Scientist: What is the target, and where does the binder sit?

Colleague: It is FliH, a flagellar assembly protein from Bacillaceae. The modelled site combines helical surfaces with a neighbouring stretch of strand and loop, and the binder, a nanobody, meets it mainly through CDR3.

Scientist: Here is the target sequence: MHVVEETISLSKSDQSQTSNRRIIEIKPIELRREEQQNEQLIEEKDVITLNEQVEKAKAELAEFEKRKGSLLEATKAEIEQEKSQWQQEKLNWIESAKKEGYSAGFESAESDVRIQYQKKIEQANAIVESATKDYHAALEKSEDMIAQLAVNVAEKIIKTSLTESPAAFLKIVKSAVKEIEDQSTITIYLHPQNYETVFEQKQELVNLLGNESKLSLYVKEDLSENGCIIEHPFGRIDASIDTQLNQIRKVLLELSSGD

And here is the starting nanobody: QVQLVESGGGLVQAGGSLRLSCAASGFTFSDAEMHWYRQAPGKEREWVAAIESYFGHTHYADSVKGRFTISRDNAKNTVYLQMNSLKPEDTAVYYCNVRVIGPGFFIFEYWGQGTQVTVSS

Co-folded model of the target and the binder:
């Protein structure tokens, strides 16, 4: 089993069977001694060689285990150093990113605020311009309405006064006649409703003009009510009530508009 | 005492030009509405052109539109009538006329003596 079986266990199945080649079947002593000596010597030589190989393998394994341990420790130290460096780089990178983000955010916000304030200033100026324009337009409209009301009131009062007192019309004619200087020929055109009132006082008008003036009175049906046109050699005077009121309205409206 | 003195009239051939002037005094010229009229022999006085006081708007009779131009110089108290492309039918005495608001808000209208314009064929 062992040597013969170890010789045979150079075969593969022998662990269980190599244990006992029985010595019971004993060979002659001399032969047995010699064979046993040779077998022992071969076994001893093979055992010594295997022992040397085992010890060499153990030494190499020990050396490899020592190198493995040193390499592992060196690698662990390098990993720890790299981890430490990476942690420091990470902190620096985080701080740099925070500074960049803060700076970019600050610049963006500053730009947005400047644009927004400029827009608000422009909007405020536009509102002021619009309000100023609206104020002046409202003022102009109110002034025009007041001027028109004033003329309408004056017209009603004057026309009522002339209806109640026809002699008031003569005062207007006299006032117009007083504006004529040194004219030899004066012609007054009147509306039919006013003719008789003025004709009855013709001599008073002649007295205003002077002794050598020639005064003629005519009816002109296309004149407005209370119409009066006075002609003289170099011009004429329109003293009609409607003409006076229209001129007053025109002047008031021009003054209110600032024209 | 209002005075209107026309000048610049004369004899001109058809297609020619004349410029009439009217020197005014005795009233506030800048407030006055100024007019030109003309009267051909045997015809009634005809309105030709007007210029308003404040806005200086001009108005023309249809017979002279595009040929005549009225203007005023308030610094010189003078109104002008530039007459271009004159025709024989433009022959007339040309009168300066003013309409002004006077005392009592009456409208006072005055005439110049006129200037003769003769357009030969």

How should I read the results?

Colleague: All structures and binding effects are predictions from computer-generated interfaces, and none is measured. Numbering runs sequentially along each chain, without an antibody scheme. Each mutant is built on the running best and compared with it.

Scientist: What does I101S do in the nanobody's CDR3?

Colleague: It ranks higher and becomes the running best. Ile101 rests against the target's Gln247, which serine only grazes. Meanwhile the binder's Phe105 gains contact with the target's Gln244 and Gln247, so the smaller side chain may let that ring settle against the helix.

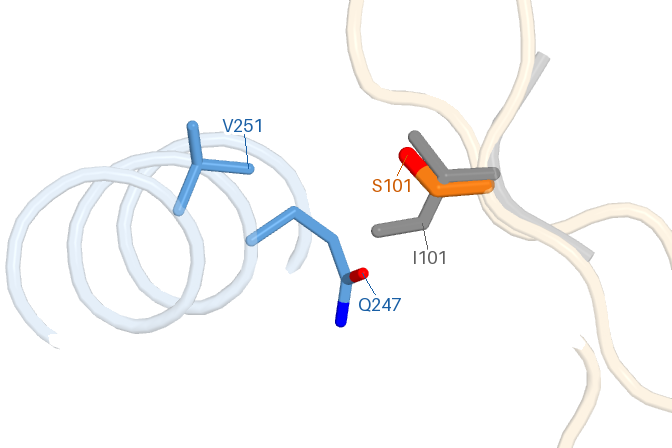
The I101S site near Gln247 and Val251, with the old side chain gray, the new one orange and target residues blue. Throughout, dashed lines are the polar contacts of just the one model drawn; only those that persist from model to model count as bonds in the text.

Scientist: And Y54V, in CDR2?

Colleague: That is predicted to be neutral and is not kept. Tyr54 only brushes the target's Glu254 here, and valine makes no consistent contact. There seems to be little to lose.

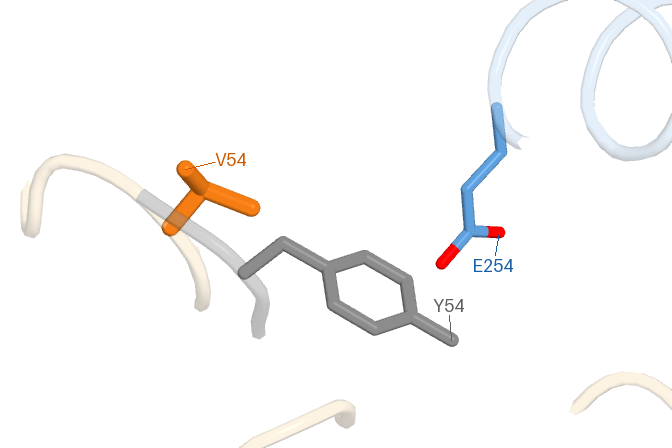
The Y54V site with the target's Glu254.

Scientist: What about F106L, in CDR3?

Colleague: The mutant ranks far lower, so Phe106 stays. Its ring lies among the target's Ile172, Ser175, Ala176, Ile237, Ala239 and Gln244, a largely nonpolar pocket. Leucine loses Ile172 and Ser175, suggesting that it is hydrophobic enough but lacks the reach.

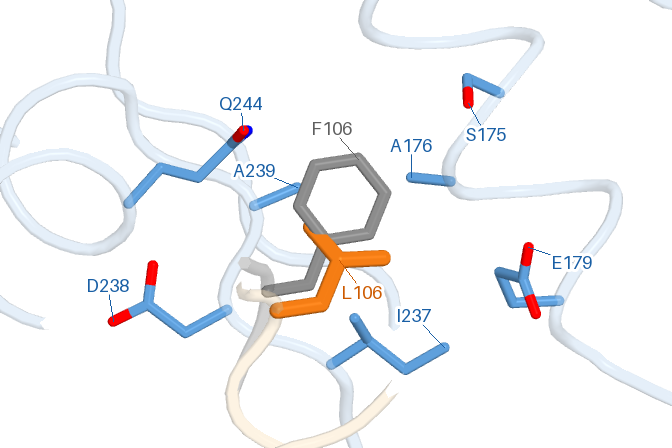
The F106L site, with target residues including Ser175, Ala176, Ile237 and Ala239.

Scientist: How does I107L fare, next door?

Colleague: It is predicted to bind more tightly and joins I101S in the running best. Both residues make a backbone-to-backbone hydrogen bond with the target's Asp238. Leucine actually gives up isoleucine's contacts with the target's Thr243 and Gln247, so the contacts don't explain the gain.

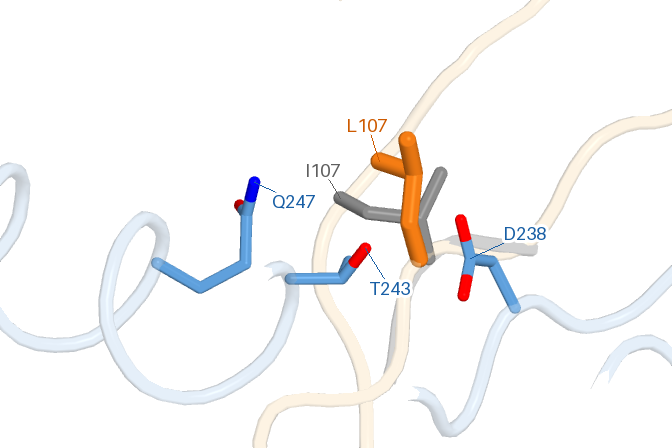
The I107L site with the target's Asp238, Thr243 and Gln247.

Scientist: What does F106L do with Leu107 beside it?

Colleague: It is predicted to be deleterious again, though less severely, and is dropped. Leucine still misses the target's Ile172 and Ser175. The binder's Leu107 picks up the target's Thr243, but that apparently cannot replace the ring.

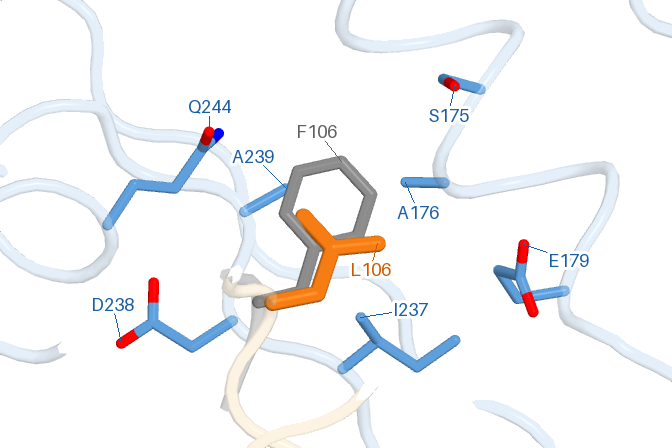
F106L in the Leu107 background, with target residues including Ser175, Ala176 and Ile237.

Scientist: What happens with Y110V, at the end of CDR3?

Colleague: This mutant ranks lower, and tyrosine stays. Tyr110 leans on the target's His232, whereas valine only skims the target's Phe234 and Gly235. Leu107 again gains Thr243, but the short, branched valine probably leaves too little contact at its own position.

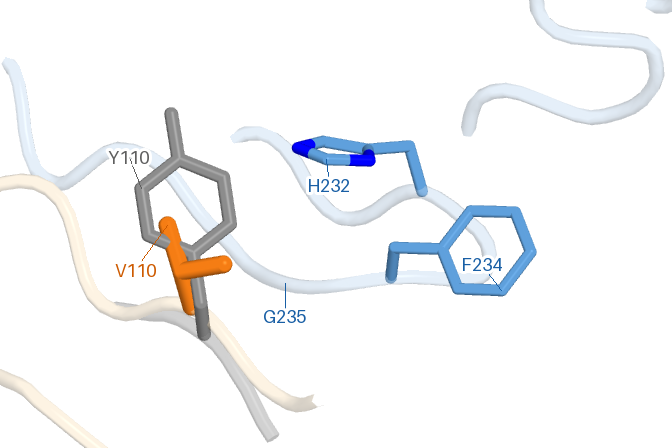
The Y110V site with the target's His232, Phe234 and Gly235.

Scientist: And Y110Q?

Colleague: It ranks about the same, leaving the running best unchanged. Glutamine trades the target's His232 for contact with Phe234, and the Leu107 contact with Thr243 reappears. I infer that position 110 can do without a ring if its side chain reaches some part of this patch.

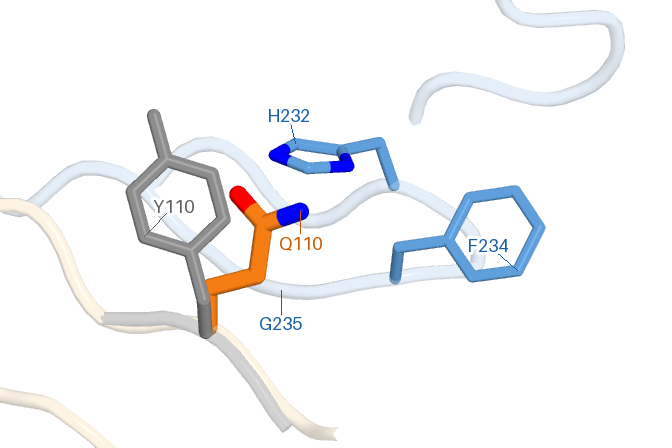
The Y110Q site with the target's His232, Phe234 and Gly235.

Scientist: What does F106W give?

Colleague: It is predicted to bind more weakly and is set aside. Tryptophan keeps the target's Ser175, Ala176 and Ala239 and adds Glu179, but loses Ile172, Ile237 and Gln244. The binder's Phe105 also loses Gln244 and Gln247, while Gly104 gains a backbone hydrogen bond to Gln244. The larger ring seems to fit the pocket poorly and disturb the loop.

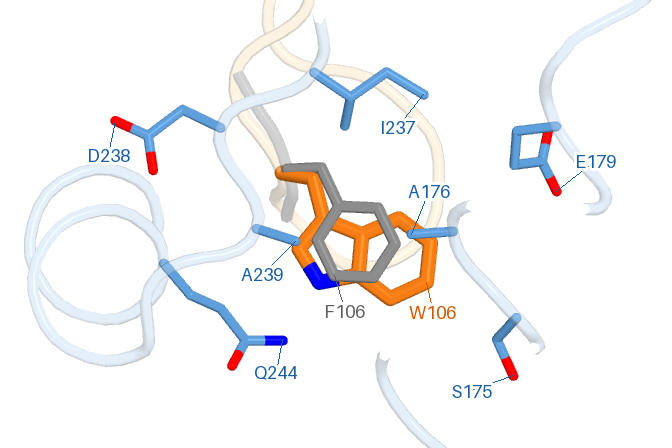
The F106W site, with target residues including Ala176, Glu179, Ile237 and Gln244.

Scientist: How about L107E?

Colleague: The mutation is predicted to be deleterious, so leucine remains. The backbone hydrogen bond to the target's Asp238 survives, but glutamate puts a negative charge close to that aspartate. Repulsion is the likely cost.

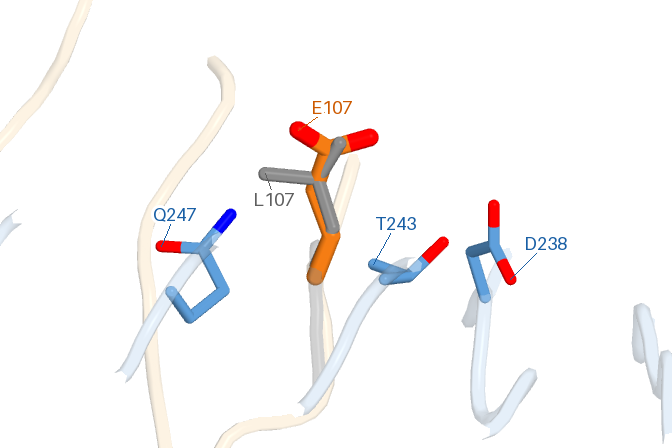
The L107E site with the target's Asp238, Thr243 and Gln247.

Scientist: Back in CDR2, what does Y54R do?

Colleague: It ranks level with the running best and is not adopted. Arginine touches the target's Glu254, as tyrosine does, and adds a salt bridge with Asp259, while Leu107 gains Thr243. The charge suits this acidic patch, but Asp259 ends the target chain, and an exposed pairing there may be worth little.

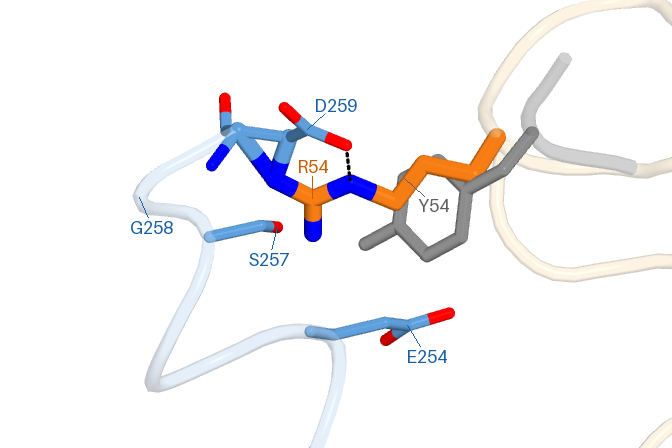
The Y54R site with the target's Glu254, Ser257, Gly258 and Asp259.

Scientist: And G104A, in CDR3?

Colleague: The prediction is neutral, and glycine stays. Either residue makes only glancing contact with the target's Gln244, and Leu107 once more gains Thr243. The loop appears to tolerate a methyl group here without benefiting from it.

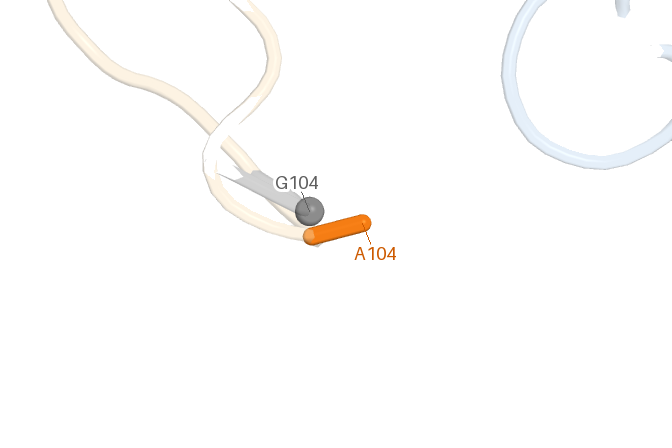
The G104A site, with no target residue near enough to be drawn.

Scientist: What comes of L107H?

Colleague: It is predicted to bind about as tightly, so Leu107 is retained. Histidine keeps the backbone hydrogen bond to the target's Asp238, and the binder's Ser101 gains a hydrogen bond to the target's Gln247. Position 107 seems to work mainly through its backbone, without needing a hydrophobic side chain.

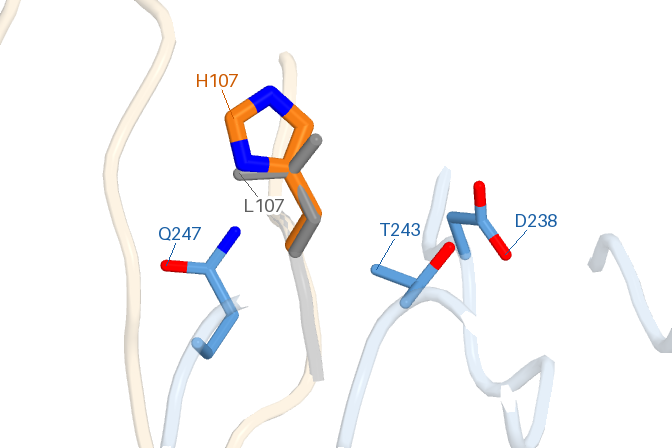
The L107H site with the target's Asp238, Thr243 and Gln247.

Scientist: What about F106I?

Colleague: It is predicted to bind far more weakly and is discarded. Like leucine, isoleucine loses the target's Ile172 and Ser175. Ser101 gains a hydrogen bond to Gln247 and Leu107 meets Thr243, yet neither seems to make up for an underfilled pocket.

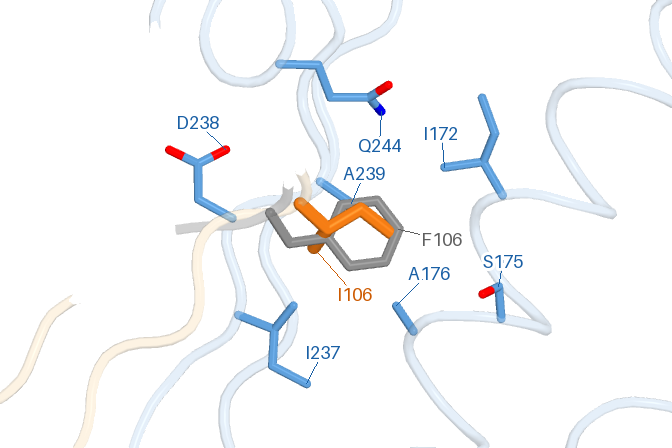
The F106I site, with target residues including Ile172, Ser175, Ala176 and Ile237.

Scientist: How does F108W compare, also in CDR3?

Colleague: It ranks lower, so Phe108 stays. Both rings lie against the target's Glu179 and Ile237, and the contacts don't account for the difference. The extra bulk may simply fit less well.

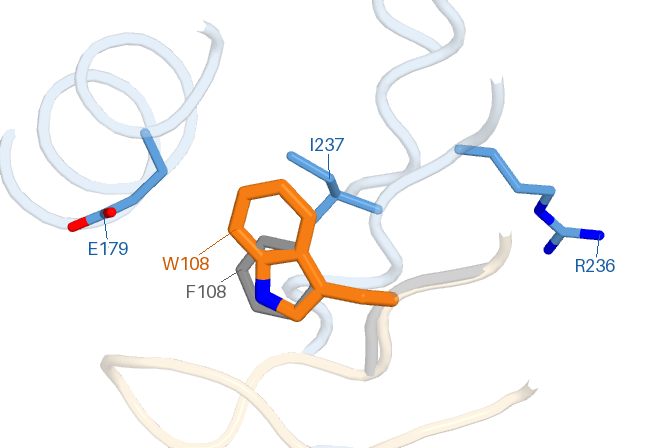
The F108W site with the target's Glu179, Arg236 and Ile237.

Scientist: And its neighbour, with E109L?

Colleague: That mutation is predicted to be deleterious and is not carried forward. Leucine still lies against the target's Arg236 and keeps their backbone hydrogen bond, but it cannot form glutamate's salt bridge. That points to the charge pairing as what matters.

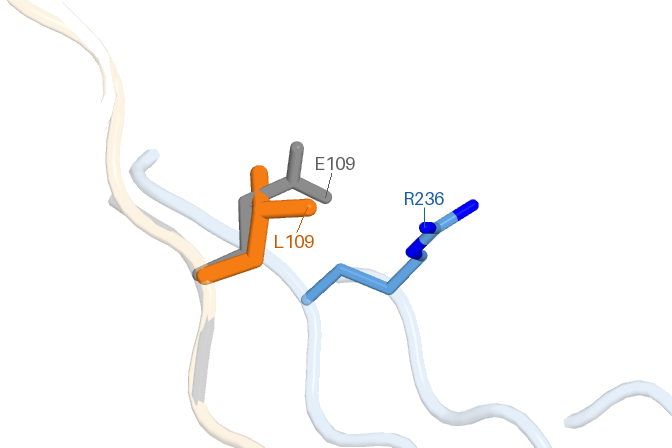
The E109L site with the target's Arg236.

Scientist: Which design comes out best overall?

Colleague: The one carrying I101S and I107L. It ranks far higher than the start, although confidence in its predicted interface is only moderate.

Its sequence is: QVQLVESGGGLVQAGGSLRLSCAASGFTFSDAEMHWYRQAPGKEREWVAAIESYFGHTHYADSVKGRFTISRDNAKNTVYLQMNSLKPEDTAVYYCNVRVSGPGFFLFEYWGQGTQVTVSS

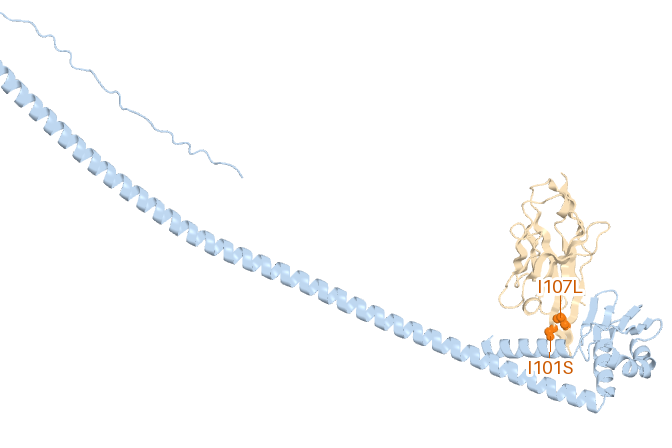
The final complex, with the target pale blue, the binder pale orange and the side chains changed by I101S and I107L as orange spheres.

Scientist: So what does this target want from a binder?

Colleague: The predictions favor a CDR3 that places Phe106 in the pocket around the target's Ile172, Ala176 and Ile237, with backbone hydrogen bonds from position 107 to the target's Asp238 and from 109 to Arg236. They prefer glutamate at 109 for its salt bridge, phenylalanine at 108, and leucine or histidine at 107. Serine suits 101, perhaps by making room for Phe105, and tyrosine or glutamine serves at 110. Positions 54 and 104 are indifferent to the changes tried.

They disfavor leucine or isoleucine at 106, tryptophan at 106 or 108, a negative charge at 107, valine at 110, and giving up the charge at 109.